The starting design is a 67-residue minibinder that sits against a small CPxCG-related zinc finger protein from Halorussus, using three helices and a long loop. All structures and outcomes here come from a computer model: they are plausible predictions, untested by experiment.

Target: MSGFRFECAYCDELVVSESVDAVKANAEAHLEAHRDEMRDVFTVAFGGTDCQNECGYVFPEDVDEEVGFECRACGHDNFPPFVTQYVYWRIEKTESVDTPRSETDSDDDR

Starting binder: SLKRRVLRMVLRIKRILKKMSVKTLRKIMYKVLGRKPYGEGYYPNNSIIVLQNLTIVITEILLKKIQ

Folding the sequences together gives this model.
């Protein structure tokens, strides 16, 4: 089956679809269950940057602080923009696990 | 903990990367990832967002190595 996949790093869940957009949406929805487990990645990635609601709050850049996805100043939930970026780079093709290695044999030796 | 050491290392890397142009950051991201991401229209032109994306990729790669 041709398509795209997202493999959860926090449990055994595997999201598969023929559409990149479907994998994105389903993976983002799934990762709501892992918000607490993803807080450290959020801290390093969004630390030092503004809350996405443009309220002027800047997330701390200290891994020893307890930070949440909700902006302390305006209450805006910054999980959606973070998880969109997280999932984007972790989507893979279902077929590519097997195929890329075989291509090195195909032709160019000659 | 080992995880915290990785996260602090990522913050040091991030501070170095902050000084780079968006074009340079995207080249580094493709080199680190080893492929282009799917859905090419997703990647941003803003250096802050590219830096966030690159930080996520680097963090996940390094955390995977220590599990």
């Amino acid at each position: 089956m041709s398509g795209f996949r997202f493999e959860c790093a926090y449990c055994d869940e595997l999201v598969v679809s023929e559409s990149v957009d479907a994998v994105k949406a389903n993976a983002e929805a799934h990762l709501e269950a892992h918000r607490d487990e993803m807080r450290d990645v959020f801290t390093v990635a969004f630390g030092g940057t503004d809350c996405q609601n443009e309220c002027g709050y800047v997330f701390p850049e200290d891994v020893d602080e307890e930070v949440g996805f909700e902006c302390r100043a305006c209450g805006h939930d910054n999980f959606p923009p973070f998880v969109t970026q997280y999932v984007y780079w972790r989507i893979e093709k279902t077929e590519s696990v097997d195929t890329p290695r075989s291509e090195t044999d195909s032709d160019d030796d000659r | 903990s080992l995880k915290r050491r990785v996260l602090r290392m990522v913050l040091r890397i991030k501070r170095i990367l902050k000084k780079m142009s968006v074009k340079t950051l995207r080249k580094i991201m493709y080199k680190v990832l080893g492929r282009k991401p799917y859905g090419e229209g997703y990647y941003p032109n803003n250096s802050i967002i590219v830096l966030q994306n690159l930080t996520i990729v680097i963090t996940e790669i390094l955390l995977k190595k220590i599990q």

On the binder's first helix, L7, V10 and L11 gather around target V44, while K3, R4, R8 and K14 pair with the target's acidic D40, E61 and D64. The second helix rests on target W89, and the loop after it reaches target Y88 and its neighbours. The third helix lies across target V41, V44, A45, Q85 and Y86.

Each step makes one or more swaps in the binder and is compared with the parent sequence, the best design so far.

Q: What does Q52W do in the third helix?

A: Predicted binding is reduced. The binder's glutamine hydrogen-bonds to target T49 and Q85. Tryptophan touches more of the target and keeps the T49 bond, but loses the one to Q85, and binder L11 and K14 let go of target E61. The bulky ring may unsettle a site suited to a slimmer polar group.

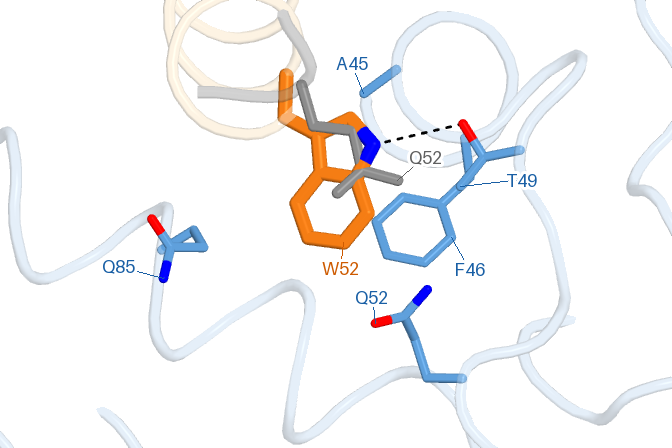
Q52W beside target F46, T49 and Q85, with the old side chain gray, the new one orange and target residues blue. Dashes in these pictures mark polar contacts in a single prediction; the discussion ignores those that don't recur across predictions.

Q: How does L7I+Y38P+E60A fare?

A: The predicted effect is negative. In the first helix, I7 keeps target V44 but loses D40 and V63. The loop's new proline misses target E92 and K93. In the third helix, alanine gives up glutamate's hydrogen bond to target Y86 and salt bridge to R90. Any of these losses could contribute.

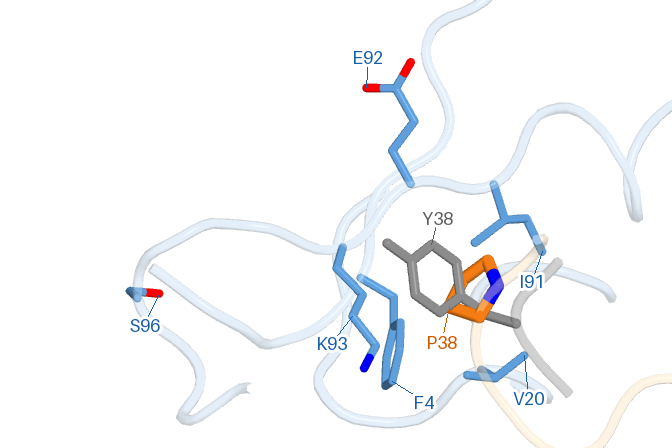
Y38P with target F4, I91, E92 and K93.

Q: What about L63I, late in the third helix?

A: Predicted binding is essentially unchanged. Leucine only grazes target V41, and isoleucine makes no lasting contact, so there is probably little at stake. The parent sequence stays.

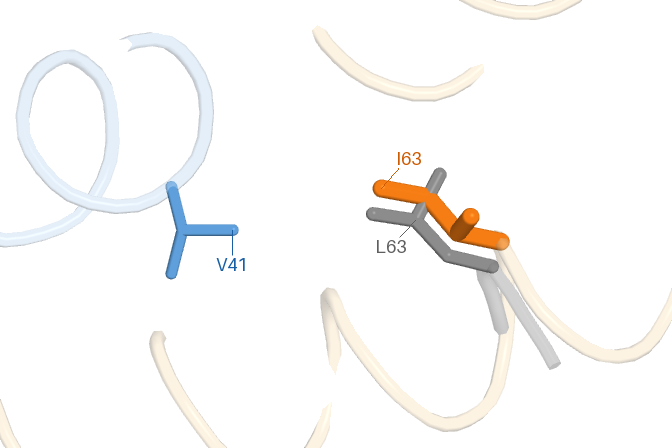
L63I near target V41.

Q: What happens with Y42F in the loop?

A: The predicted effect is about neutral. Both rings lean on target Y88, suggesting that tyrosine's hydroxyl adds little.

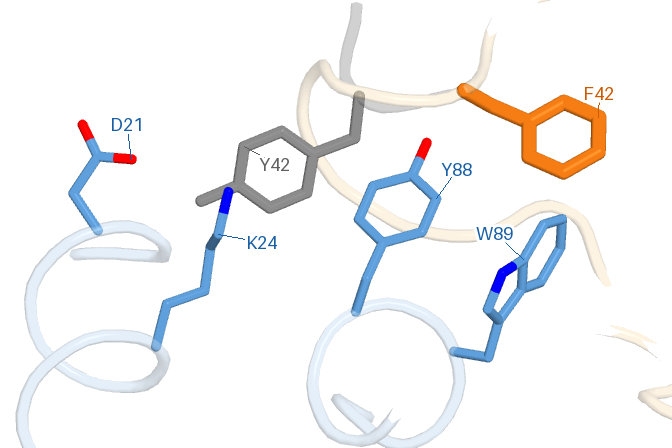
Y42F with target D21, K24, Y88 and W89.

Q: And Y43W, next door?

A: This too leaves predicted binding about the same. The larger ring keeps target Y88 and reaches W89 as well, without a clear benefit.

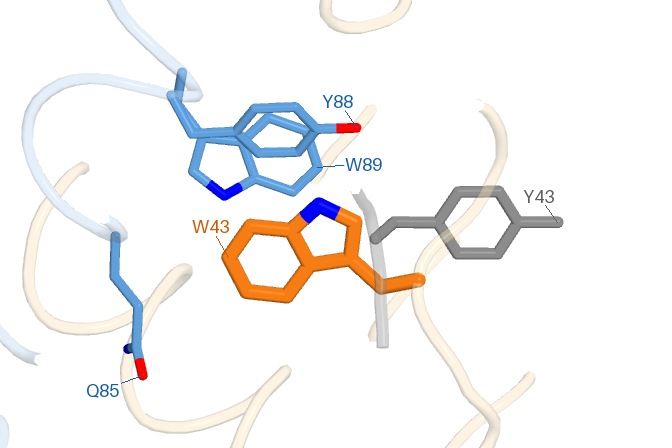
Y43W with target Q85, Y88 and W89.

Q: What does Y43D do at the same position?

A: Again, predicted binding is roughly unchanged. Aspartate loses hold of target Y88, and binder N53 loses its hydrogen bond to target Q85. With both a large ring and a small acid tolerated, this parent sequence seems to depend little on position 43.

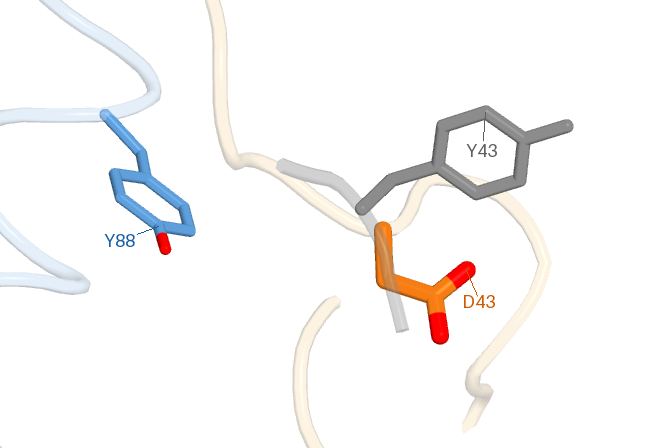
Y43D near target Y88.

Q: How does the first helix take V10L?

A: There is little change in predicted binding. Valine sits against target V44, whereas the longer leucine only brushes it. The salt bridge from binder K14 to target E61 also goes, at no evident net cost.

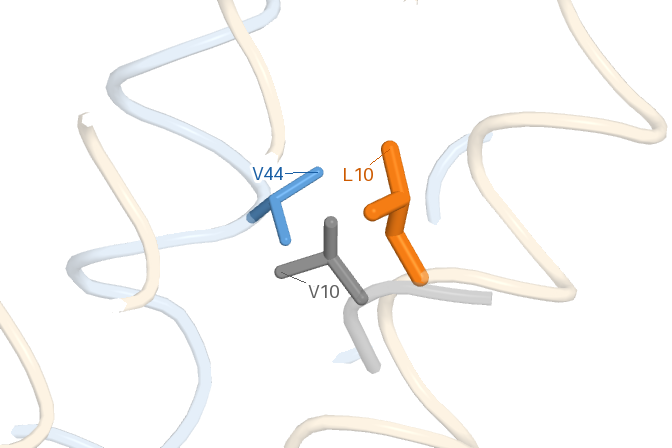
V10L beside target V44.

Q: What comes of P44E in the loop?

A: Predicted binding is improved, and the swap joins the parent sequence. Proline has no stable partner, but glutamate hydrogen-bonds to target Y88 and lies against both Y88 and W89. Nearby, binder R35 trades a hydrogen bond to the backbone of target I91 for one to R90. The gain may come from the new contacts, from freeing the loop of proline's rigid ring, or from both.

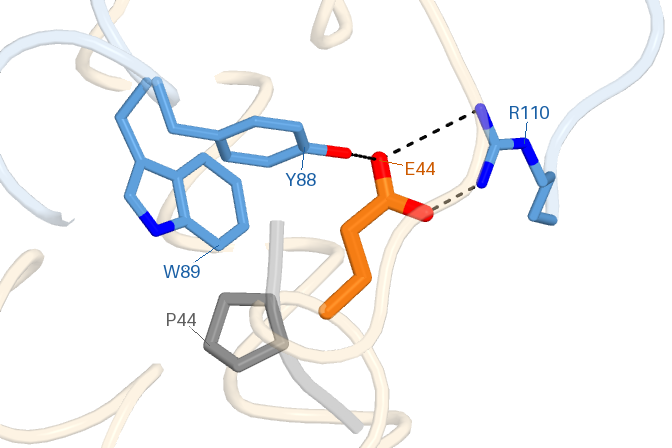
P44E with target Y88, W89 and R110, the old binder laid onto the new pose.

Q: What is the result of K14L+Y38F+Y43L?

A: Predicted binding is sharply reduced. On the first helix, lysine hydrogen-bonds to the target backbone at V44, A45 and G47 and pairs with E61; leucine's side chain can do neither. In the loop, F38 lacks the hydroxyl to bond with target K24, and L43 abandons target T84, Q85 and Y88, which tyrosine covers in this parent sequence. Losing K14 is a plausible major cause, though the step cannot separate the swaps.

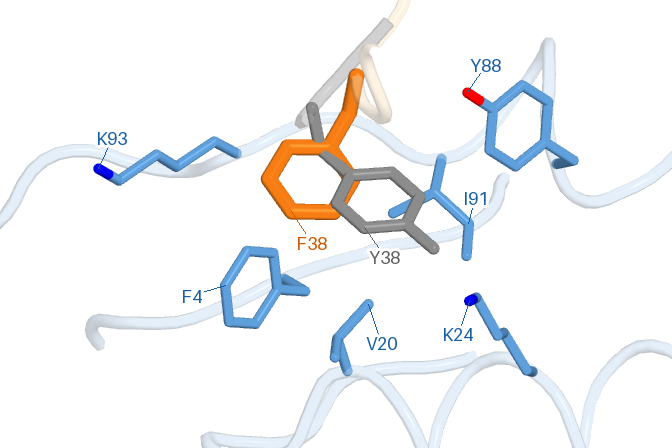
Y38F with target F4, V20, K24, Y88 and I91.

Q: What does L7P do to the first helix?

A: Its predicted effect is negative. Proline still touches target D40, V44 and V63, but binder K3 loses its salt bridge to target D40. Proline lacks the backbone NH that a helix uses for hydrogen bonding, so it may distort this stretch.

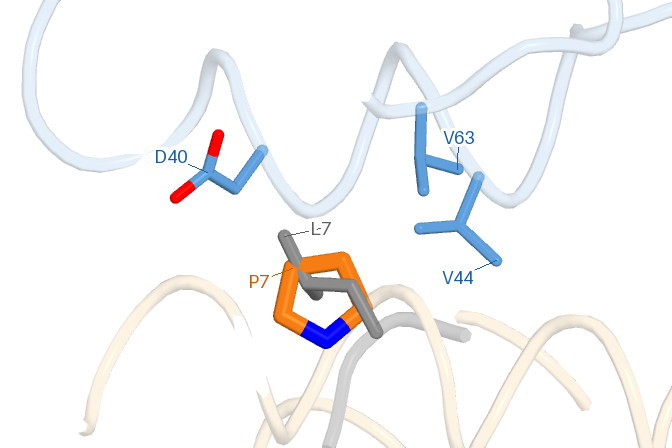
L7P with target D40, V44 and V63.

Q: How does the loop respond to R35K+G39E+G41S?

A: The predicted effect is positive, and all three swaps are carried forward. K35 preserves arginine's bond to the backbone of target R90 and its salt bridge to E92. E39 bonds to target Y88 through its backbone, just as glycine does. S41 settles against that same tyrosine, which glycine hardly reaches, although binder E44 loses its hydrogen bond there. Serine's closer fit could explain the gain, but no swap is tested alone.

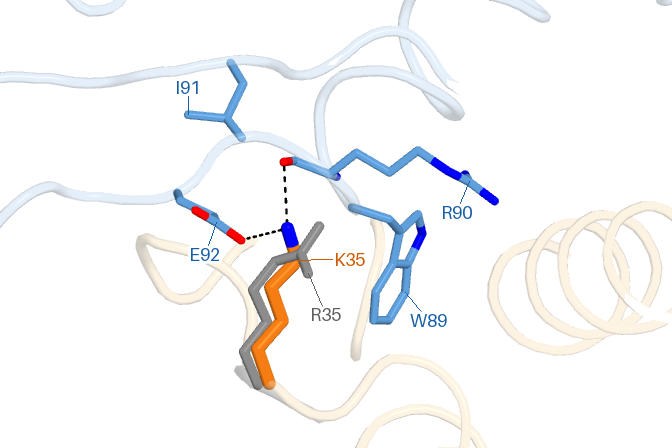
R35K with target W89, R90, I91 and E92.

Q: Where does L11A+E39K+E44I lead?

A: Predicted binding is about unchanged, so the parent sequence stands. On the first helix, alanine largely withdraws from target V44 and V63. In the loop, K39 keeps the backbone bond to target Y88 despite the reversed charge, and I44 touches target Y88 as well as W89. The swaps may each be mild, or may offset one another.

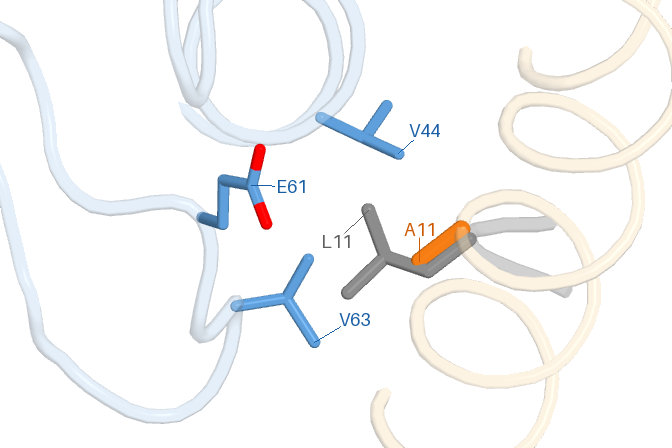
L11A with target V44, E61 and V63.

Q: What follows from P37E in the loop?

A: Predicted binding is reduced. Proline nestles against target Y88 and W89, while glutamate finds no regular partner. Binder K35 also loses its backbone bond to target R90. Proline's ring suits aromatic surfaces, and it probably helps hold this part of the loop in shape.

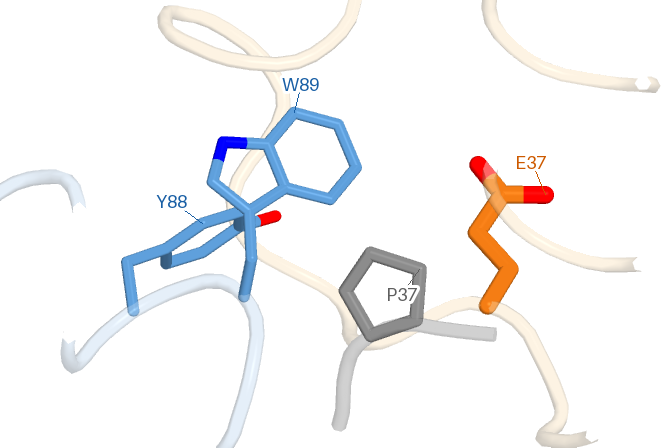
P37E with target Y88 and W89.

Q: Back on the first helix, what about V10A?

A: The swap is close to neutral for predicted binding. Alanine scarcely reaches target V44, and binder L11 and T59 lose touch with it too. Taken with V10L, this suggests that position 10 has some latitude in size.

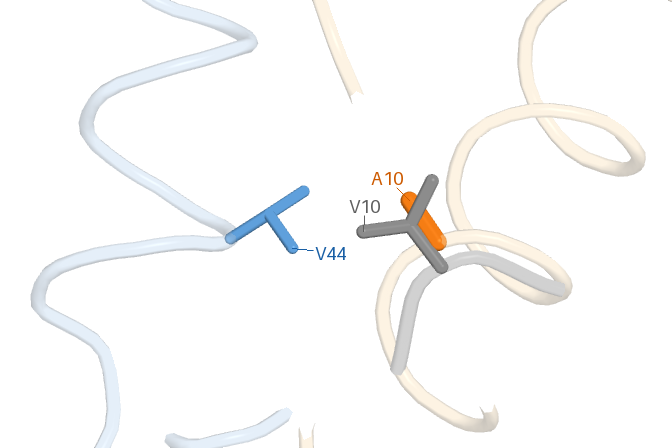
V10A beside target V44.

Q: What does L11Y+K14R+Y30E do across the first two helices?

A: Together they have a negative predicted effect. Y11 adds a hydrogen bond to the backbone of target T43. R14 keeps most of lysine's partners but misses the backbone of target A45, and E30 gives up tyrosine's contact with target W89. Those losses may outweigh the new bond, though their shares are unknown.

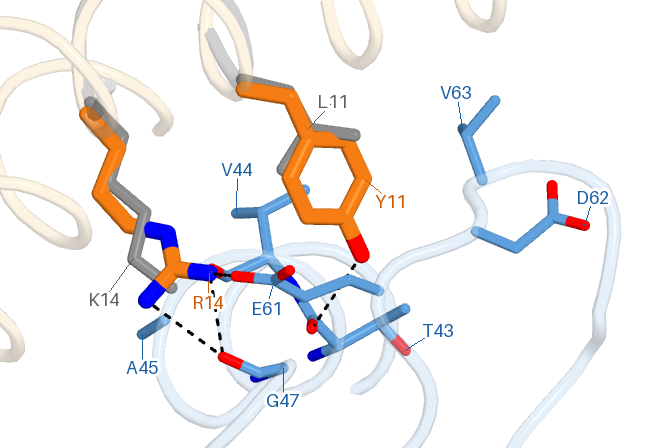
K14R and L11Y with target T43, V44, A45, G47 and E61.

Q: How does M29F play out in the second helix?

A: It reduces predicted binding. Phenylalanine still meets target W89, and the loop gains some contacts. However, binder L33 parts from target W89, binder P37 from target Y88, and binder K35 loses its bond to target R90. A rigid ring may crowd neighbours that flexible methionine accommodates.

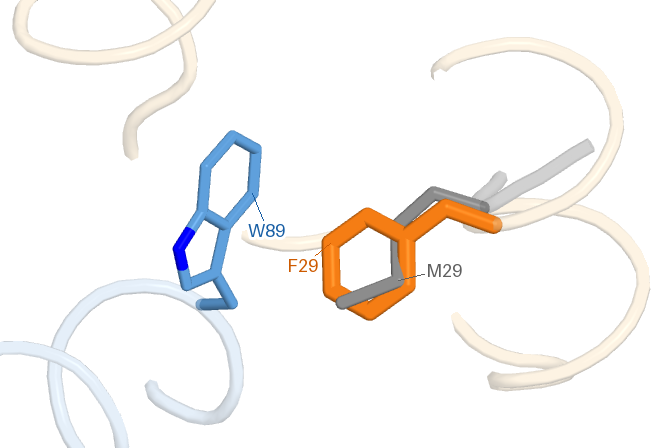
M29F beside target W89.

Q: What is the effect of S41L in the loop?

A: The predicted effect is negative. Although larger, leucine only skims target Y88, where serine fits closely, and binder Y43 slips off target T84. This turn of the loop may suit a small side chain.

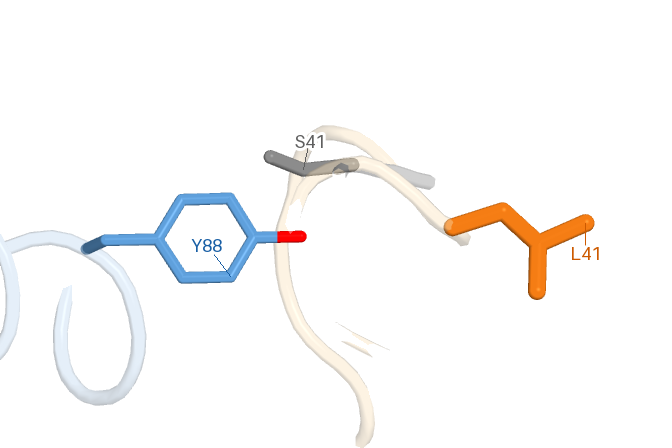
S41L beside target Y88.

Q: What happens with Y30H+P37I+V57Y?

A: Predicted binding is reduced. On the second helix, H30 makes only glancing contact with target W89. In the loop, I37 leaves target Y88 and W89 for F4, I91, E92 and K93; binder K36 takes its place, and binder K35 loses its bond to target R90. On the third helix, Y57 remains at the fringe of target R90. The loop appears to slide out of register, but no single swap can be blamed.

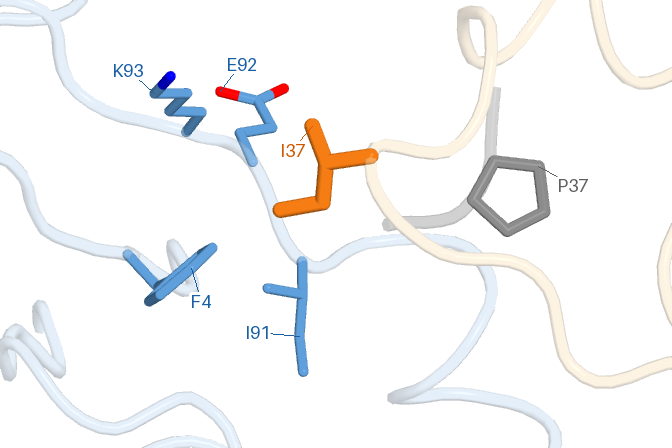
P37I with target F4, I91, E92 and K93, the old binder laid onto the new pose.

The best design overall carries R35K+G39E+G41S+P44E, all in the loop. Its predicted binding is greatly improved over the start, and its interface is modelled with confidence.

Final binder: SLKRRVLRMVLRIKRILKKMSVKTLRKIMYKVLGKKPYEESYYENNSIIVLQNLTIVITEILLKKIQ

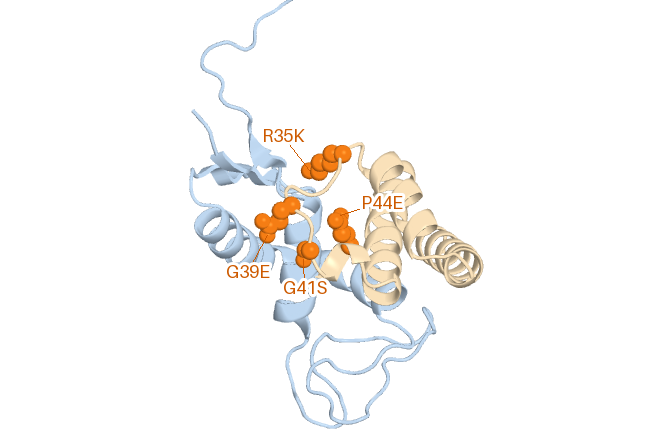
The whole final complex, with the target pale blue, the binder pale orange and the side chains that differ from the start as orange spheres.

The predictions favor a binder that holds both the target's V44 patch and its aromatic Y88 and W89. At the first, nonpolar binder residues such as L7 are flanked by basic K3, R4 and R8, which meet the target's acids. Lysine looks well suited to binder position 14, probably for its bonds to the target backbone, since its salt bridge can go at little cost. The third helix supplies nonpolar I56 and polar Q52, N53 and E60, though only Q52 among these is tested alone.

Around the aromatic pair, the predictions favor the binder's flexible M29, aromatic Y30, rigid P37 and small S41, with glutamate over proline at position 44. A basic residue at binder position 35 reaches target R90 and E92, and every step that breaks its bond to the R90 backbone reduces predicted binding. Binder positions 10, 42 and 63 tolerate the swaps tried, as does 43 in the starting design.

The predictions argue against proline at binder position 7, glutamate at 37, and the bulkier replacements tried at 29, 41 and 52. A larger side chain or an extra contact seems to offer little here when it displaces neighbours that already fit.